The starting design was a 120-residue nanobody (VHH) that sat against a largely helical surface of its target, a SpoIIAA-like protein from Pontibacter.

Target sequence: MILLQNSILRLEYNPATDILQVRYPDLQRYHLSEIRHSLQIMVETIRNYDVRKLMLDARTTSIEIEEEENRQLTLELAGMLSKTRLTKVARVQPSDPEKESRAQRNIEAARKAGILNYEVGTFTTPEEALIWLKA

Starting nanobody sequence: QVQLQESGGGLVQAGGSLRLSCAASGSISSAYLMGWYRQAPGKQRELVAAIFSSGFTLYANSVKGRFTISRDNAANTVYLQMNSLKPEDTAVYYCNVLLLGDDDDGELYWGQGTQVTVSS

Predicted complex (target, then binder):
Amino acid sequence: MILLQNSILRLEYNPATDILQVRYPDLQRYHLSEIRHSLQIMVETIRNYDVRKLMLDARTTSIEIEEEENRQLTLELAGMLSKTRLTKVARVQPSDPEKESRAQRNIEAARKAGILNYEVGTFTTPEEALIWLKA
Amino acid sequence: QVQLQESGGGLVQAGGSLRLSCAASGSISSAYLMGWYRQAPGKQRELVAAIFSSGFTLYANSVKGRFTISRDNAANTVYLQMNSLKPEDTAVYYCNVLLLGDDDDGELYWGQGTQVTVSS
């Protein structure tokens, strides 16, 4: 069922599995404040519906912002999600060894800093992510 | 390498206030995350507050509404304003900085800590 839909986000929730599926929004410099606000609404929705498992699907996401801005947004989102009752967050993205390596280092640094209180998994297909989220 | 030095700790009566400072030996303008942690005797180090370069902040539930984290990049300093202090806030307080560069290891740099003691 759809919990929220606007021009940026569509939140698809399955109550049988307690999994929320979200296509990660395109990142455009001119709209970063609107994107950040929409991600905050997503986090509030996760909290209000007591969602435990999240899939962020970035397979078709275009990233038109600087890498530094994207790292900042990613770490900020991780911090916002730590204020929910999520237990698992799956990231689905195209295979790219350089991007994957940088993302894993950022996630590990955030984990060591103690801002991550949920498990993070990275996958190239939604099917793999769903199997992991249901385990 | 960045070196961090905490200051501003001390003994204070319950209900009082302290302001902790964490001075960095290098620029913190590129820091993605800066934080304050505390460790009471016999307990694990816990996050107290964190601030991102965007200004977004996180607080532990036990300090929300009483503590405020802030940063001053020009002074290479992060602050923790602690109000309405309780004996339970007694701990060694540590600051840290997360610096990430292209293909860097993204390690946290820790200060040496400052003691805060809240008497009843």

All structures and binding outcomes described here were predicted by computer, and none was measured. Residues are numbered sequentially along each chain, not by an antibody scheme.

In the binder's CDR2, F52 lay against target L75, E76 and I115, F56 against target M80, and L58 against target G79, K83 and I115. Binder S53, S54 and the backbone of T57 formed hydrogen bonds to target Q72, E76 and K83, respectively. In CDR1, Y32 met target E68, Q72 and L75, and L33 met target I115, while framework Y37 rested on target A113 and hydrogen-bonded to its backbone. In CDR3, L100 touched target N106, the G101 backbone hydrogen-bonded to target R71, and L108 lay over target K112 and A113. Each candidate was made from the running best, initially this design, and compared with it.

The first candidate changed D to G at position 104 in CDR3, where the aspartate only grazed target R105. Bearing this edit, the binder was predicted to bind with about unchanged strength. The candidate could not be placed on the target with confidence, so its contacts were uncertain. Although the edit removed a negative charge near an arginine, so marginal a contact had probably contributed little. The starting design remained the running best.

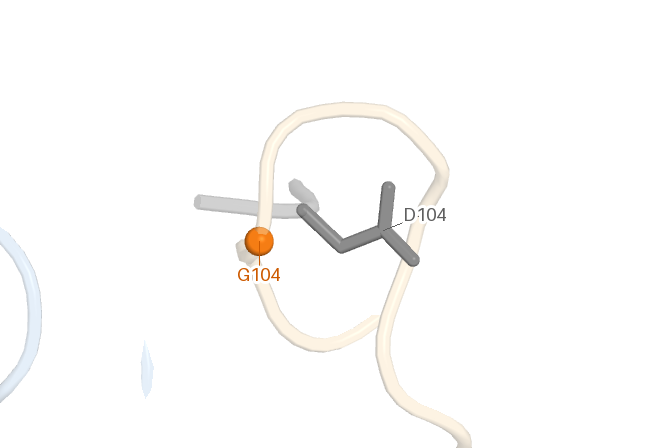
Close-up of D to G at position 104, laid onto the earlier design's pose, with the old side chain in gray and the new residue in orange; target residues, blue in close-ups, are too distant to be drawn here. Dashes in these pictures mark polar contacts in a single prediction; the text follows the consensus of the predictions, so the two can differ.

The second candidate changed F to I at position 52 in CDR2, where the ring lay against target L75, E76 and I115. The predicted change in binding was an increase. I52 kept the contacts with target L75 and E76 and met Q72 in place of I115, and the binder shifted on the target. Binder L33 moved from target I115 to A113, and binder Y32 left target L75. In CDR3, D105 gained a salt bridge and the G106 backbone a hydrogen bond, both with target K112. The smaller, branched side chain may have let the whole binder settle more favorably while keeping this spot hydrophobic. The edit was carried forward.

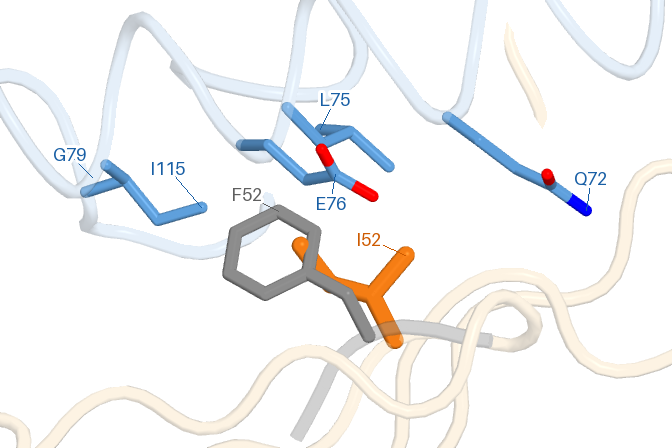
Close-up of F to I at position 52, with target Q72, L75, E76, G79 and I115.

The third candidate changed L to V at position 98 in CDR3, where the leucine touched target A109. The prediction suggested a binder about as potent as the running best. The shorter valine made no lasting contact with the target, and binder Y32 lost target E68. Binder D104 gained a salt bridge with target R105 but also came near the like charge of target E67. These changes may have offset one another, or the A109 contact may have mattered little. L98 was retained.

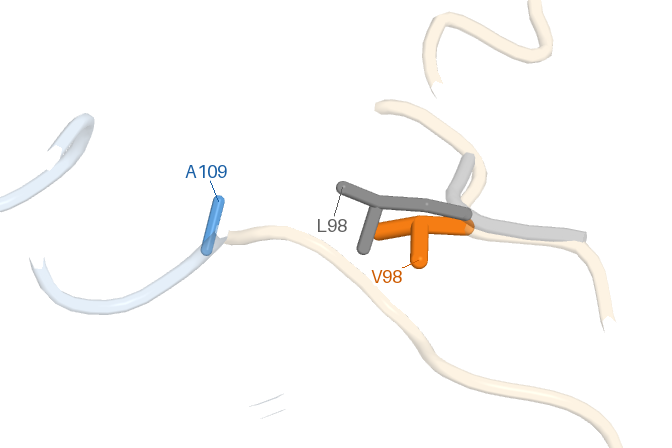
Close-up of L to V at position 98, with target A109.

The fourth candidate changed S to D at position 53 in CDR2, where the serine hydrogen-bonded to target Q72. Its computed affinity rose above that of the running best. D53 kept the hydrogen bond and also pressed against Q72, while binder Y32 exchanged target E68 for L75 and A109, and binder L33 reached target L75. The new carboxylate lay close to target E68, which would ordinarily be unfavorable, but the closer fit to Q72 and the CDR1 rearrangement plausibly outweighed the repulsion. The running best now carried I52 and D53.

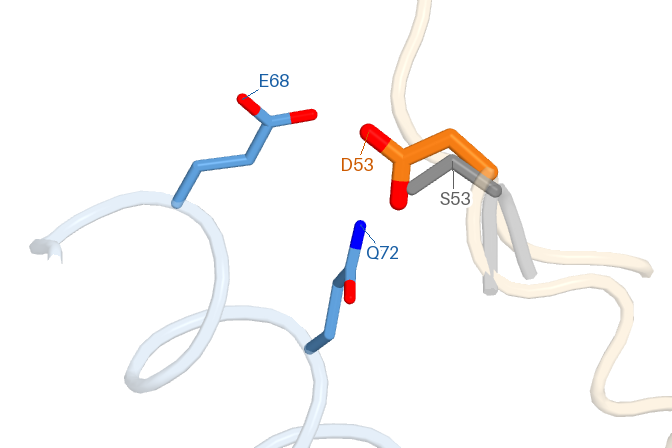
Close-up of S to D at position 53, with target E68 and Q72.

The fifth candidate changed I to F at position 52, restoring the original residue where isoleucine touched target Q72, L75 and E76. The edit was predicted to be a large setback. No reliable pose emerged, so contacts could not explain the result. It agreed with the earlier comparison at this position and suggested that the bulkier ring fitted poorly with D53 present as well. I52 was retained.

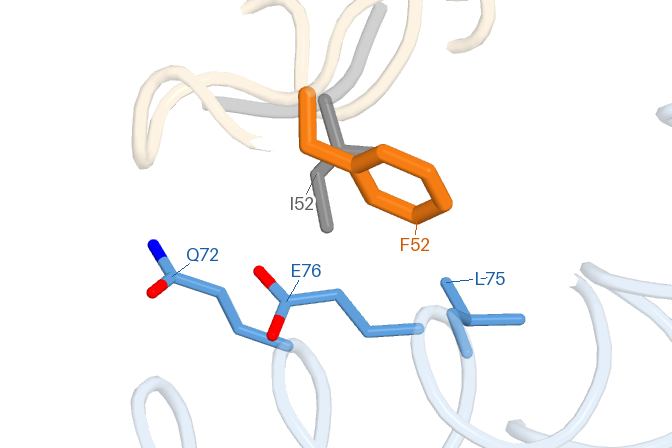
Close-up of I to F at position 52, with target Q72, L75 and E76.

The sixth candidate changed L to E at position 108 in CDR3, where the leucine rested on target K112. With this edit in place, modelled binding was far weaker than for the running best. The binder's placement was uncertain, leaving no evidence of the salt bridge that a glutamate beside a lysine might suggest. Lysine has a long hydrocarbon stem beneath its charge, and leucine may have been useful for covering it or for supporting the shape of CDR3. The edit was dropped.

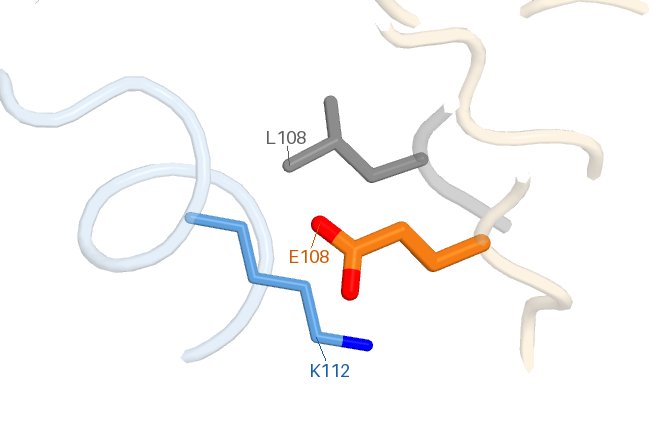
Close-up of L to E at position 108, with target K112.

The seventh candidate changed F to M at position 56 in CDR2, where the ring lay across target E76 and M80. Bearing methionine, the binder was expected to bind much less strongly. No dependable arrangement of the complex was found. Since both residues are hydrophobic, that property alone seemed insufficient, and a flat, rigid ring may have covered this stretch of helix better than a flexible chain could. F56 was retained.

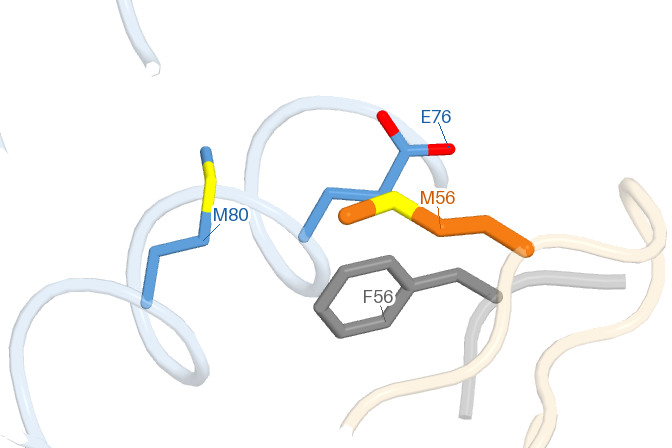
Close-up of F to M at position 56, with target E76 and M80.

The eighth candidate changed L to S at position 58 in CDR2, where the leucine sat among target G79, K83 and I115. The computed change in binding was a large decrease, and the serine's contacts could not be established. A glycine such as target G79 leaves a shallow hollow on a helix. Leucine probably filled this space between K83 and I115, which a small polar serine would be unlikely to do. The running best was unchanged.

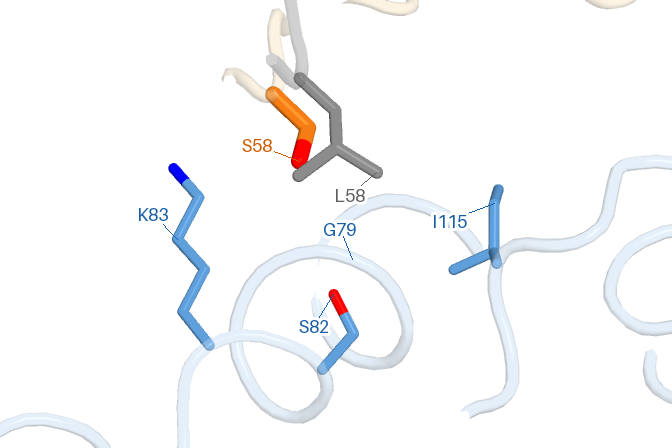
Close-up of L to S at position 58, with target G79, S82, K83 and I115.

The ninth candidate changed D to W at position 105 in CDR3, where the aspartate now lay against target R105. The prediction suggested a less potent binder than the running best. Tryptophan spread over target Q104, R105 and E108, so a broader footprint did not bring a better outcome. The loss of a negative charge near target R105 and K112 may have cost more than the ring supplied, although the contacts alone did not settle this. D105 was retained.

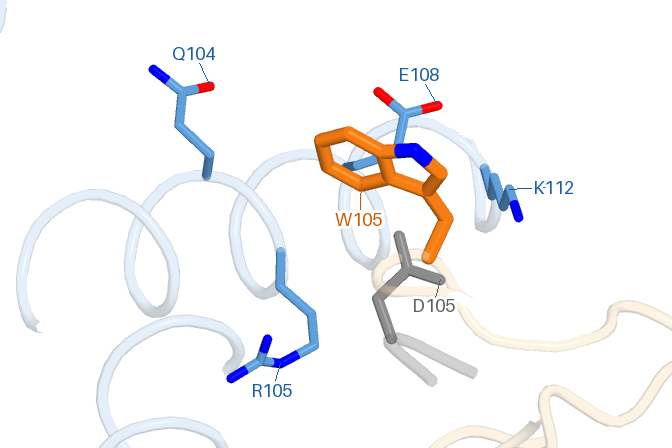
Close-up of D to W at position 105, with target Q104, R105, E108 and K112.

The tenth candidate changed L to N at position 58, again replacing the leucine that met target G79, K83 and I115. Its predicted affinity sank far below that of the running best, and it had no well-defined position on the target. Asparagine is closer to leucine in size than serine is, so the result pointed to a need for nonpolar surface and not merely bulk. The edit was dropped.

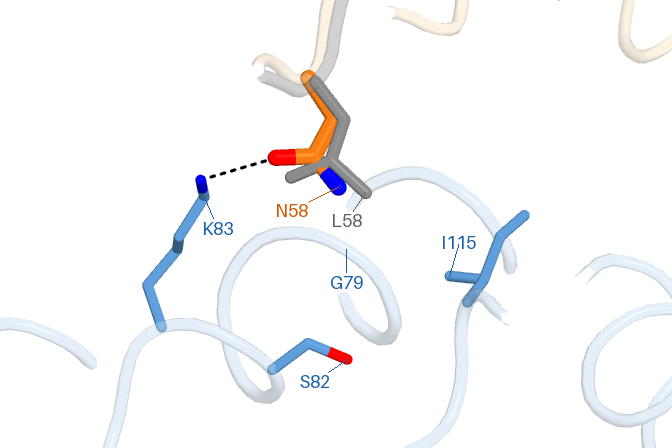
Close-up of L to N at position 58, with target G79, S82, K83 and I115.

The eleventh candidate changed L to D at position 58, putting a negative charge where leucine touched target K83, G79 and I115. This was computed to be a large setback. Again no trustworthy pose was obtained, and any attraction to K83 was apparently insufficient. Serine, asparagine and aspartate are all costly to strip of water, and probably none could replace leucine's hydrophobic packing. L58 was retained.

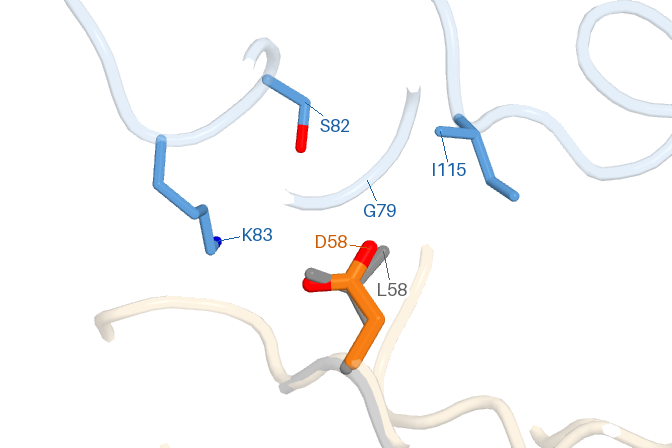
Close-up of L to D at position 58, laid onto the earlier design's pose, with target G79, S82, K83 and I115.

The twelfth candidate changed G to L at position 106 in CDR3, where the glycine only brushed target K112. With leucine in place, predicted binding was stronger than for the running best. L106 nestled against target R105, E108, A109 and K112. Binder L98 also reached target K112, binder L100 reached target R105, and framework N61 hydrogen-bonded to target K83. In CDR1, Y32 and L33 lost target L75, and Y32 also lost target A109. The leucine probably filled space above the small A109, between the hydrocarbon stems of its charged neighbors, and replacing glycine may also have steadied the loop. L106 joined I52 and D53 in the running best.

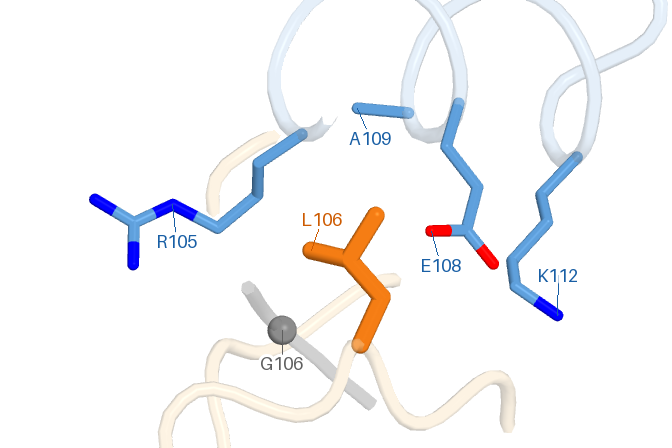
Close-up of G to L at position 106, with target R105, E108, A109 and K112.

The thirteenth candidate changed I to F at position 52, this time with L106 present and the isoleucine still touching target Q72, L75 and E76. Bearing phenylalanine, the binder was modelled as binding much less strongly. F52 kept target L75 and E76 but not Q72, and the binder moved. Binder Y32 gained a hydrogen bond to target R71 and contact with Q72 and L75, while binder L33 lost target A113. Binder D53 drew away from the like charge of target E68 but also gave up the salt bridge with target R71 that it had in the running best. The ring likely displaced the binder from the seating that isoleucine allowed. I52 was retained.

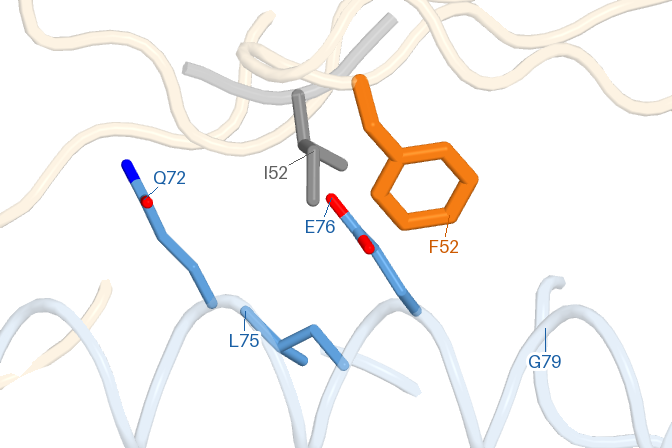
Close-up of I to F at position 52, with target Q72, L75, E76 and G79.

The fourteenth candidate changed L to Y at position 33 in CDR1, where the leucine touched target A113. The predicted change in binding was a large decrease. Y33 hydrogen-bonded to the backbone of target A113 and lay against A113 and I115. However, binder Y37, L58 and L100 lost their packing against target A113, I115 and R105, respectively. The larger tyrosine seemed to have made its own contacts at the expense of others across the interface. The edit was dropped.

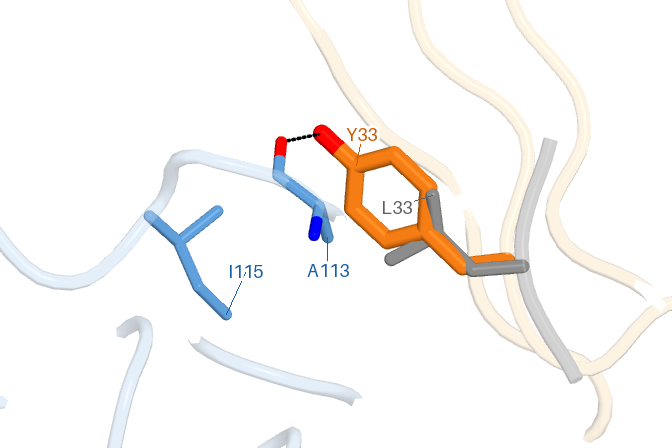
Close-up of L to Y at position 33, with target A113 and I115.

The fifteenth candidate changed D to S at position 53, where the aspartate formed a salt bridge with target R71, hydrogen-bonded to and leaned on Q72, and lay near E68. The prediction suggested a far less potent binder than the running best. Serine still touched target Q72 but made neither polar bond. Binder I52 and S54 lost their packing against target Q72, binder F56 exchanged target E76 for G79, and binder Y32 gained target E68 and L75. As in the earlier comparison, aspartate appeared to secure CDR2 at Q72, here with added help from R71. D53 was retained.

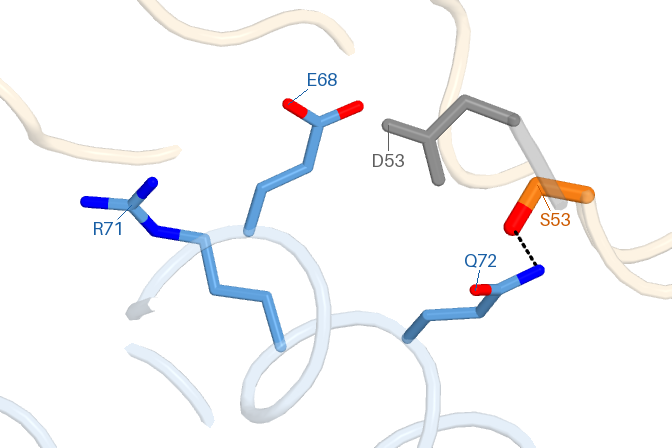
Close-up of D to S at position 53, with target E68, R71 and Q72.

The best design overall was the twelfth candidate, which combined F to I at position 52, S to D at position 53 and G to L at position 106. It was predicted to bind far better than the starting design, and its interface was modelled with confidence.

Final nanobody sequence: QVQLQESGGGLVQAGGSLRLSCAASGSISSAYLMGWYRQAPGKQRELVAAIIDSGFTLYANSVKGRFTISRDNAANTVYLQMNSLKPEDTAVYYCNVLLLGDDDDLELYWGQGTQVTVSS

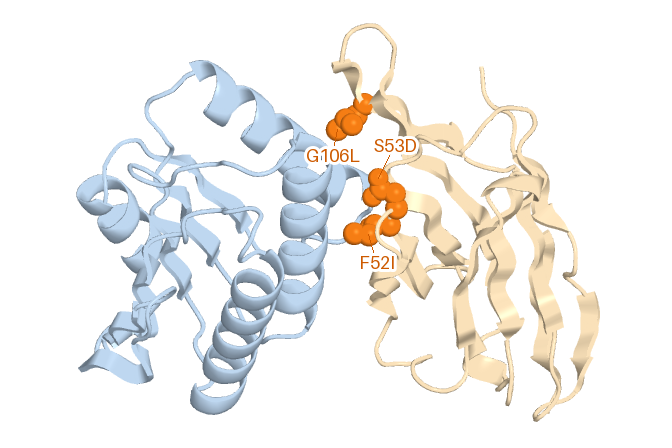
The whole final complex, with the target in pale blue, the binder in pale orange and the side chains that differ from the start (I52, D53 and L106) as orange spheres.

Taken together, the predictions favored a binder whose CDR2 fitted closely along the target's helical surface from R71 to K83. This meant a compact, branched hydrophobic residue at position 52, an aspartate at 53 facing target R71 and Q72, an aromatic ring at 56 over target E76 and M80, and a leucine at 58 between target G79, K83 and I115. Along target R105 to A113, they favored leucines at binder positions 33, 106 and 108, although L108 was not among the final design's contacts and its role may have been indirect. Binder positions 98 and 104 each tolerated the one smaller residue tried.

The predictions disfavored phenylalanine at position 52, tyrosine at 33 and tryptophan at 105, as well as serine at 53, methionine at 56 and polar residues at 58. They also disfavored replacing a leucine with an acid merely because a target lysine lay nearby: at binder positions 58 and 108, beside target K83 and K112, nonpolar side chains fared far better than opposite charges.